Designing a nanobody against a HicA family toxin

A tryptophan on one of the target's helices is the most distinctive residue of this site, which also takes in neighbouring strands and loops. The target is a HicA family addiction module toxin from an unclassified Elusimicrobiota bacterium. All structures and binding effects here, however plausible, are computed rather than measured.

Target sequence: MRITPVKTSKIKKLLERHGWVKDRQNGSHIAYIKDNEPRPIIVIDESETDKWLVKQIMGRLNLSKHHFYQEIRKL

Starting nanobody: QVQLQESGGGLVQAGGSLRLSCAASGNPRSIEYMGWYRQAPGKEREFVAAIVGKSMTYYADSVKGRFTISRDNAKNTVYLQMNSLKPEDTAVYYCASYLGMYWGQGTQVTVSS

A model of the two together, with the target as the first chain:
């Protein structure tokens, strides 16, 4: 199973479902934060989130490829 | 491609200060998200500080109030000002860009008691 780009709107919804909230935005960079997580998750505010950033977010959320895309399809 | 080069590490007594630099070359947009991480012997690499855009900064709890991350866009350089250094700050410090897509080689910081 290959990691493919994902619509950024779905990435934002996925982060919110996992307890991450938008903190601030500067230009195209949106920072999401969560209690007891000092390092933010950064989303690029473009129509699609590229596969490298998808992979990083998947790892940060501790999701397998299967579960990640299963959630994305529902969003 | 982006290349990152850290500098400014060294040996310093507890209570002292150091300023680390991370010079970026290649794609200038790659420095819009820059972070500092550190790794002590036998430990996992841990997050220290990040700067996003001009002034959005984030810090690990262990360094808040003592460390300041900043940037100079004209020089494509990010800095980590480290004040009130403690022996537990001893580590190799790495800068990273684009959420860890690019890493520098690291610079050693040693804080003696």
């Amino acid at each position: 199973m290959r990691i493919t780009p994902v619509k950024t709107s779905k990435i934002k919804k996925l982060l919110e479902r996992h307890g991450w909230v938008k903190d601030r935005q500067n230009g195209s960079h949106i920072a999401y934060i969560k209690d007891n997580e000092p390092r933010p998750i950064i989303v690029i505010d473009e129509s699609e989130t590229d596969k490298w950033l998808v992979k990083q977010i998947m790892g940060r959320l501790n999701l397998s490829k299967h579960h990640f895309y299963q959630e994305i399809r529902k969003l | 491609q982006v290349q990152l080069q850290e500098s400014g590490g060294g040996l310093v007594q507890a209570g002292g200060s150091l300023r680390l630099s991370c010079a970026a070359s290649g794609n200038p947009r790659s420095i819009e998200y820059m972070g500092w991480y550190r790794q002590a012997p036998g430990k996992e690499r841990e997050f220290v500080a990040a700067i996003v855009g001009k002034s959005m900064t984030y810090y690990a709890d262990s360094v808040k109030g003592r460390f300041t991350i900043s940037r100079d866009n004209a020089k494509n350089t990010v800095y980590l000002q480290m004040n009130s250094l403690k022996p537990e700050d001893t580590a190799v410090y790495y800068c990273a860009s684009y959420l860890g897509m690019y890493w520098g080689q690291g610079t050693q910081v040693t804080v003696s008691s």

Numbering is sequential along each chain, not an antibody scheme. Every change is to the nanobody and is made on the running best, initially the starting design.

The first step is Ser55Gly/Tyr58Leu/Gly100Ser. Tyr58, in CDR2, hydrogen bonds to target Asp23 and packs against target Ala31, Ile33 and Pro40, while the other two have no steady contact. If this goes ahead, the running best is predicted to remain by far the better binder. No reliable pose emerges. Losing the tyrosine's ring and hydroxyl is the obvious suspect, though it is not tested alone here.

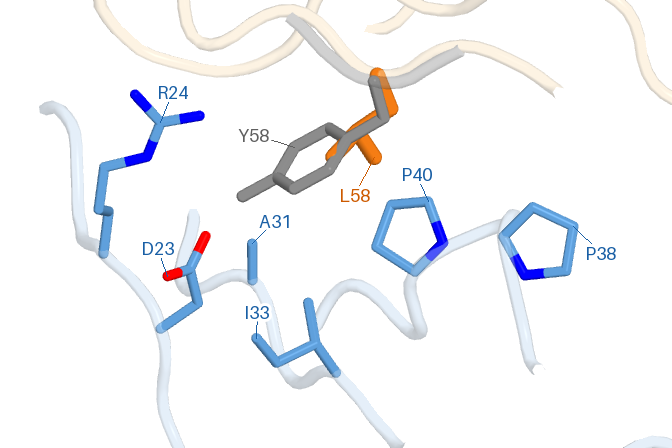
Tyr58Leu overlaid on the earlier pose near target Asp23, Ala31, Ile33 and Pro40, with the old side chain gray, the new one orange and target residues blue. These views use one predicted model apiece and draw its polar contacts as dashes; the text goes by what most predictions agree on, which may be fewer bonds.

Next comes Arg29His/Val52Ala/Tyr59Ser. Val52 in CDR2 rests against target His29 and Ile42, Arg29 in CDR1 grazes target Ser28 and Glu46, and Tyr59 grazes target Pro38. The variant is expected to bind less tightly than the running best. Its placement is uncertain, and alanine may be too small to fill the valine's space.

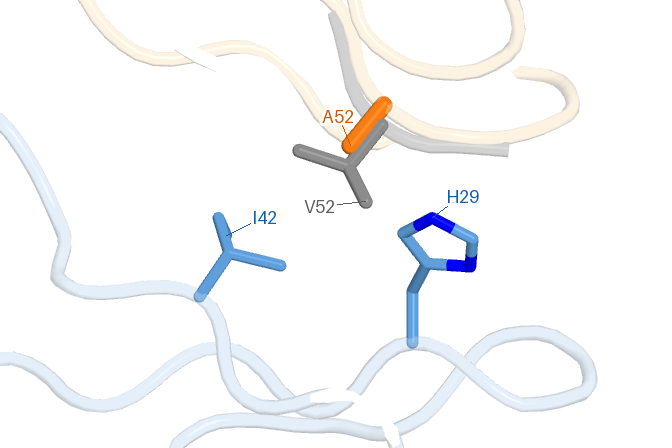
Val52Ala beside target His29 and Ile42.

Tyr98Met replaces a CDR3 ring that lies against target Trp52 and hydrogen bonds to target Asp50. Next to the running best, the variant is predicted to bind about equally well, and it is not adopted. Methionine only brushes target Arg39 and Gln56, and the nanobody's Met101 leaves the tryptophan too. The contacts do not explain why these losses cost so little.

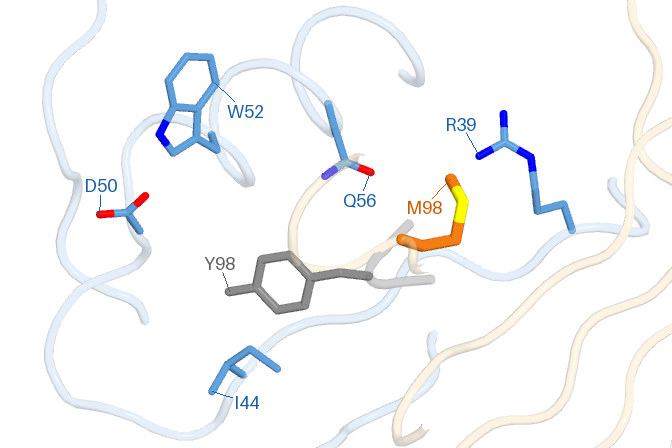
Tyr98Met among target Arg39, Asp50, Trp52 and Gln56.

Glu32Asp/Tyr58Val/Leu99Phe touches all three CDRs. Glu32 packs against and hydrogen bonds to target His29, Tyr58 bridges target Asp23 and the nonpolar patch beside it, and Leu99 contacts target Ile42. With these changes, the running best stays well ahead in predicted binding. There is no dependable pose, and with three contact residues altered, the blame cannot be assigned.

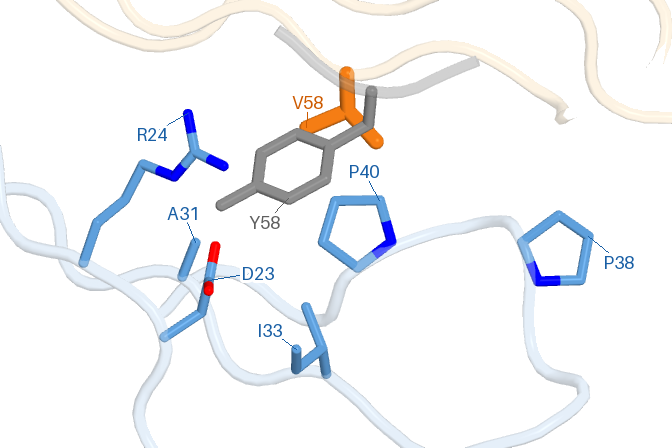
Tyr58Val near target Asp23, Ala31, Ile33 and Pro40.

Gly100Asp puts a side chain at a CDR3 position with no steady contact. The variant should bind more tightly by prediction, and it becomes the running best. Asp100 forms a salt bridge with target Arg39, and the backbone of neighbouring Leu99 gains a hydrogen bond to target Gln56. Pairing the arginine with an acid probably outweighs the loss of Glu32's hydrogen bond to target His29.

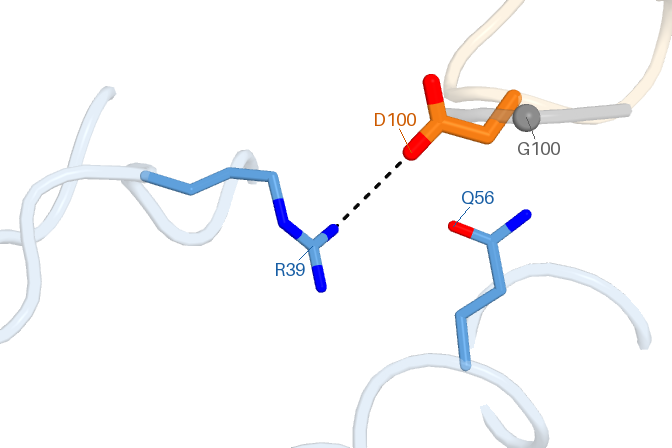
Gly100Asp with target Arg39 and Gln56.

Tyr33Asn swaps out a CDR1 ring that leans on target Ile42. Compared with the running best, predicted binding is worse. Asn33 hydrogen bonds to target His29, but the isoleucine contact goes, as does Leu99's contact with target Trp52. A small amide seems a poor substitute for a ring covering a nonpolar surface.

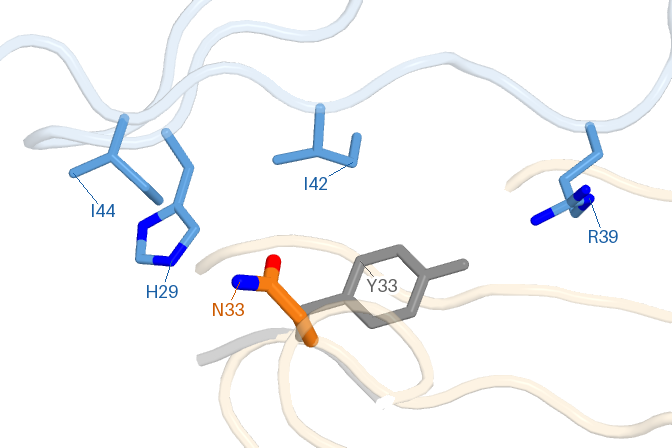
Tyr33Asn near target His29 and Ile42.

Tyr98Trp enlarges the ring at position 98, which now simply packs against target Trp52. If it goes ahead, the running best is expected to be much the better binder. Trp98 touches target Ile42 and Trp52, and its backbone hydrogen bonds to target Gln56, while Leu99 loses the isoleucine. The bulkier ring may displace its neighbour, although the contacts hardly account for so large a drop.

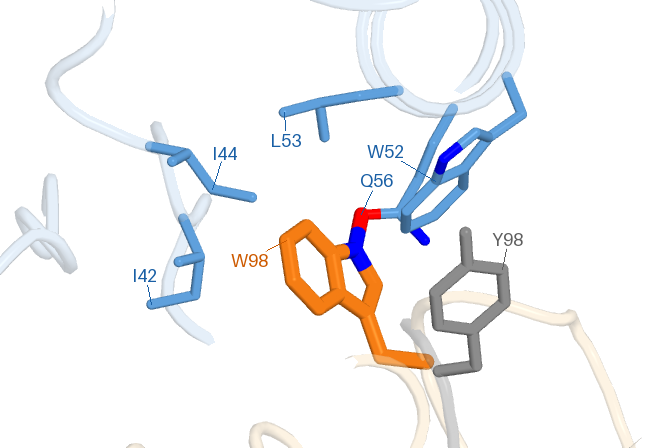
Tyr98Trp among target Ile42, Trp52 and Gln56, with the old binder overlaid on the new pose.

Leu99Thr changes a residue that by now contacts target Ile42, Trp52 and Leu53 and makes the backbone bond to target Gln56. This variant is predicted to bind less tightly than the running best. Thr99 sits against target Trp52, Leu53 and Gln56 but loses both the isoleucine and the backbone bond. A polar, beta-branched side chain may fit this spot awkwardly, even though Glu32 regains its hydrogen bond.

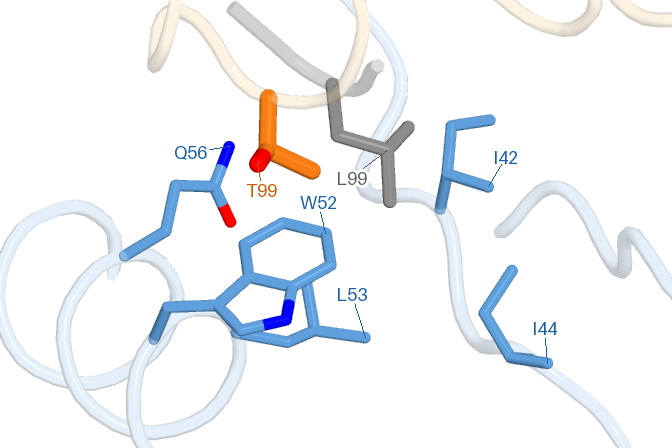
Leu99Thr among target Ile42, Trp52, Leu53 and Gln56.

The following step is Lys54Arg/Tyr58Phe/Leu99Met. Lys54 only skims target Asn26, while Tyr58 and Leu99 hold the contacts already described. Next to the running best, the variant binds worse in the model. Phe58 still packs, on target Arg24, Ala31 and Pro40, but has no hydroxyl for target Asp23. Met99 keeps the backbone bond and loses target Ile42 and Leu53, and Arg54 adds no firm contact. Either loss could be responsible.

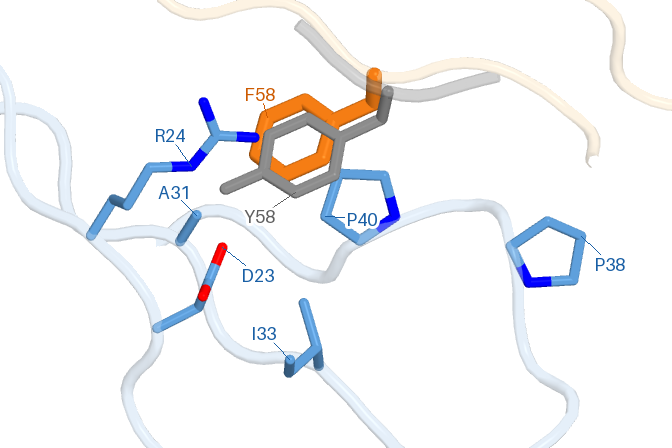
Tyr58Phe near target Asp23, Arg24, Ala31 and Pro40.

Tyr58Ser alone alters the residue spanning target Asp23, Ala31, Ile33 and Pro40. With this change, the running best is predicted to be the better binder by a wide margin. The variant finds no convincing pose. Serine has a hydroxyl, but presumably lacks the reach to deliver it and the ring to cover the patch.

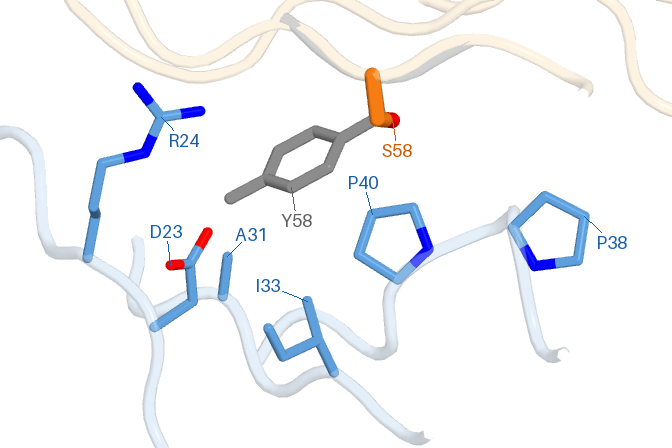
Tyr58Ser overlaid on the earlier pose near target Asp23, Ala31, Ile33 and Pro40.

Val52Gln puts an amide where the nanobody's valine meets target His29 and Ile42. The variant is expected to bind far less tightly than the running best. It cannot be placed with confidence, perhaps because a long polar side chain is costly to bury there.

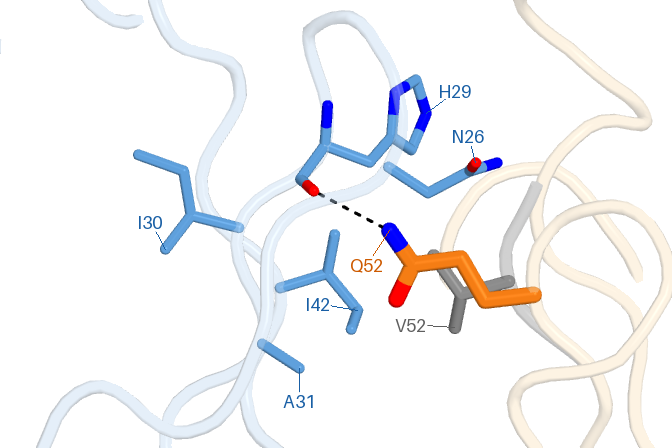
Val52Gln near target Asn26, His29 and Ile42.

Then comes Gly53Leu/Tyr58His/Tyr98Leu. Gly53 lies just within reach of target Asn26, Tyr58 bonds to target Asp23, and Tyr98 rests on target Trp52. Against the running best, computed binding is much worse, with no trustworthy pose. Histidine may be too short to stand in for Tyr58, but the other changes could contribute.

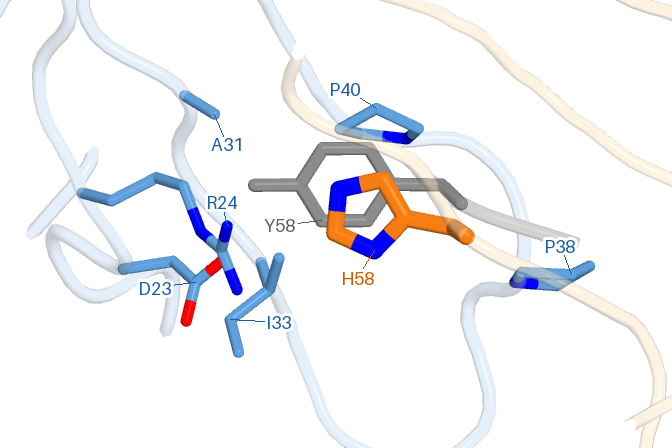
Tyr58His near target Asp23, Ala31, Ile33 and Pro40.

Val52Ile adds one carbon to the side chain facing target His29 and Ile42. If it goes ahead, the running best is predicted to be outperformed, so this variant takes over. Ile52 keeps the same two partners, while Leu99 slips off target Leu53. With no new partner to explain the gain, a snugger nonpolar fit is a reasonable guess, consistent with the alanine and glutamine results.

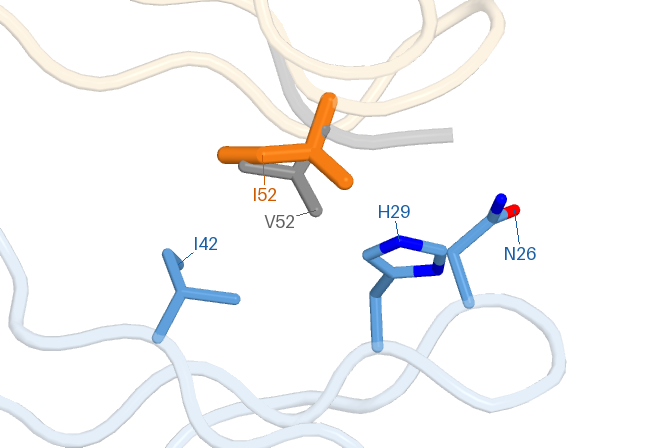
Val52Ile beside target Asn26, His29 and Ile42.

Ser55Thr/Met56Arg/Met101Lys introduces two positive charges. Ser55 grazes target Arg24, Met56 lies along target Arg24, Gln25 and Asn26, and Met101 contacts target Trp52. The variant should, by prediction, bind far less tightly than the running best. Arg56 forms a salt bridge with target Asp23 but sits close to the like charge of target Arg24. Thr55 has no steady contact and Lys101 scarcely reaches the tryptophan. The nanobody's Ile52 loses both partners and Thr57 loses a backbone bond to target Arg24, suggesting that CDR2 has shifted.

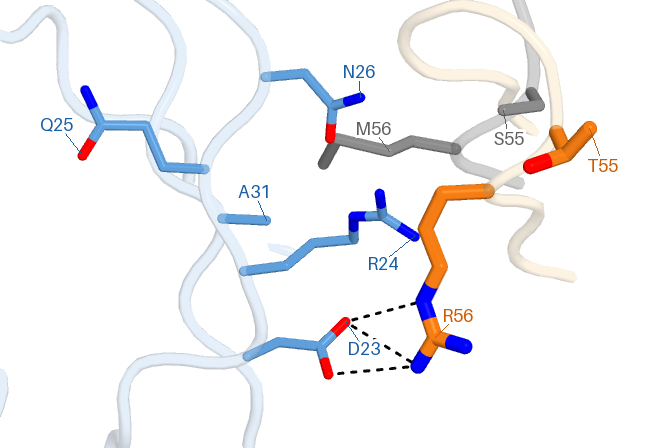
Met56Arg and Ser55Thr near target Asp23, Arg24, Gln25 and Asn26.

Met56Tyr/Tyr58Thr/Tyr59Trp reworks the CDR2 stretch that covers target Arg24 to Asn26, bonds to target Asp23 and brushes target Pro38. Next to the running best, the variant is predicted to bind much worse. No firm pose is found, which fits the other replacements of Tyr58 without isolating it.

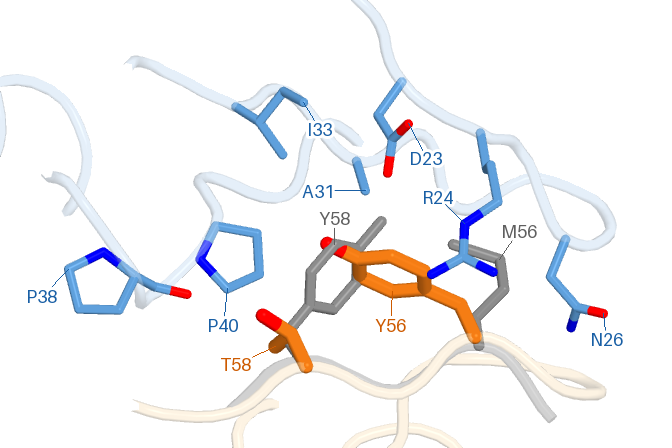
Met56Tyr and Tyr58Thr overlaid on the earlier pose near target Asp23, Arg24, Ile33 and Pro40.

Met56Asn/Tyr58Leu/Tyr59Ile changes the same three residues, starting from the same contacts. If it goes ahead, the running best is expected to remain far superior as a binder. The pose is again unresolved, plausibly because leucine supplies neither a flat ring nor a hydrogen bond.

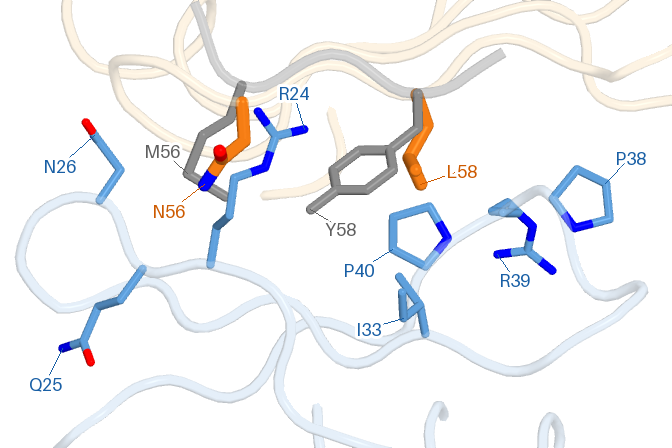
Tyr58Leu and Met56Asn overlaid on the earlier pose near target Arg24, Asn26, Ile33 and Pro40.

Met56Arg/Leu99Ala/Met101Lys involves the methionines on target Arg24 to Asn26 and on target Trp52, plus the leucine against target Ile42 and Trp52. The variant is predicted to bind far more tightly and becomes the running best. Arg56 pairs with target Asp23, still close to target Arg24, and Lys101 packs against the tryptophan. Ala99 keeps both of the leucine's partners and the backbone bond to target Gln56. Ile52 loses target Ile42 and Thr57 its backbone bond, but CDR1 gains hydrogen bonds, from Arg29 to target Ser28 and from Glu32 to target His29 and the Ser28 backbone.

Both methionine changes also appeared alongside Ser55Thr, with the opposite result, so context matters. Alanine may let the nanobody settle closer, or Thr55 may have been harmful, and no single change can take the credit.

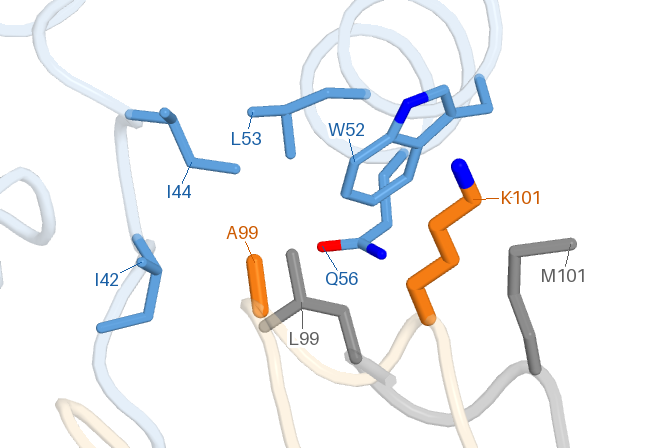
Leu99Ala and Met101Lys among target Ile42, Trp52 and Gln56.

This design is the best overall. It carries Val52Ile/Met56Arg/Leu99Ala/Gly100Asp/Met101Lys, has a confidently modelled interface, and is predicted to bind far better than the start.

Final nanobody: QVQLQESGGGLVQAGGSLRLSCAASGNPRSIEYMGWYRQAPGKEREFVAAIIGKSRTYYADSVKGRFTISRDNAKNTVYLQMNSLKPEDTAVYYCASYADKYWGQGTQVTVSS

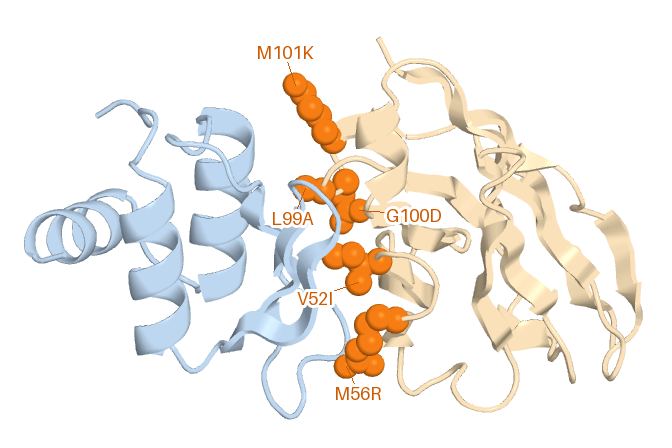
The final complex, with the target pale blue, the nanobody pale orange and side chains differing from the start as orange spheres.

For this target, the predictions favor a tyrosine at nanobody position 58, with its hydroxyl on target Asp23 and its ring over target Ala31, Ile33 and Pro40. They also favor a branched nonpolar residue at 52 beside target His29, a ring at 33 over target Ile42, and an acid at 100 for target Arg39, which framework Tyr37 and Phe47 contact as well. Arg56, Ala99 and Lys101 are favored as a set, the first pairing with target Asp23 and the others joining Tyr98 on target Trp52. The nanobody's Arg29 and Glu32 add polar links to target Ser28, His29 and Glu46.

The predictions argue against replacing Tyr58, since every variant that does so fares worse, and against glutamine at 52, asparagine at 33, threonine at 99 and tryptophan at 98, where methionine is tolerated. A salt bridge to target Asp23 is no guarantee of better predicted binding when the packing around it is lost.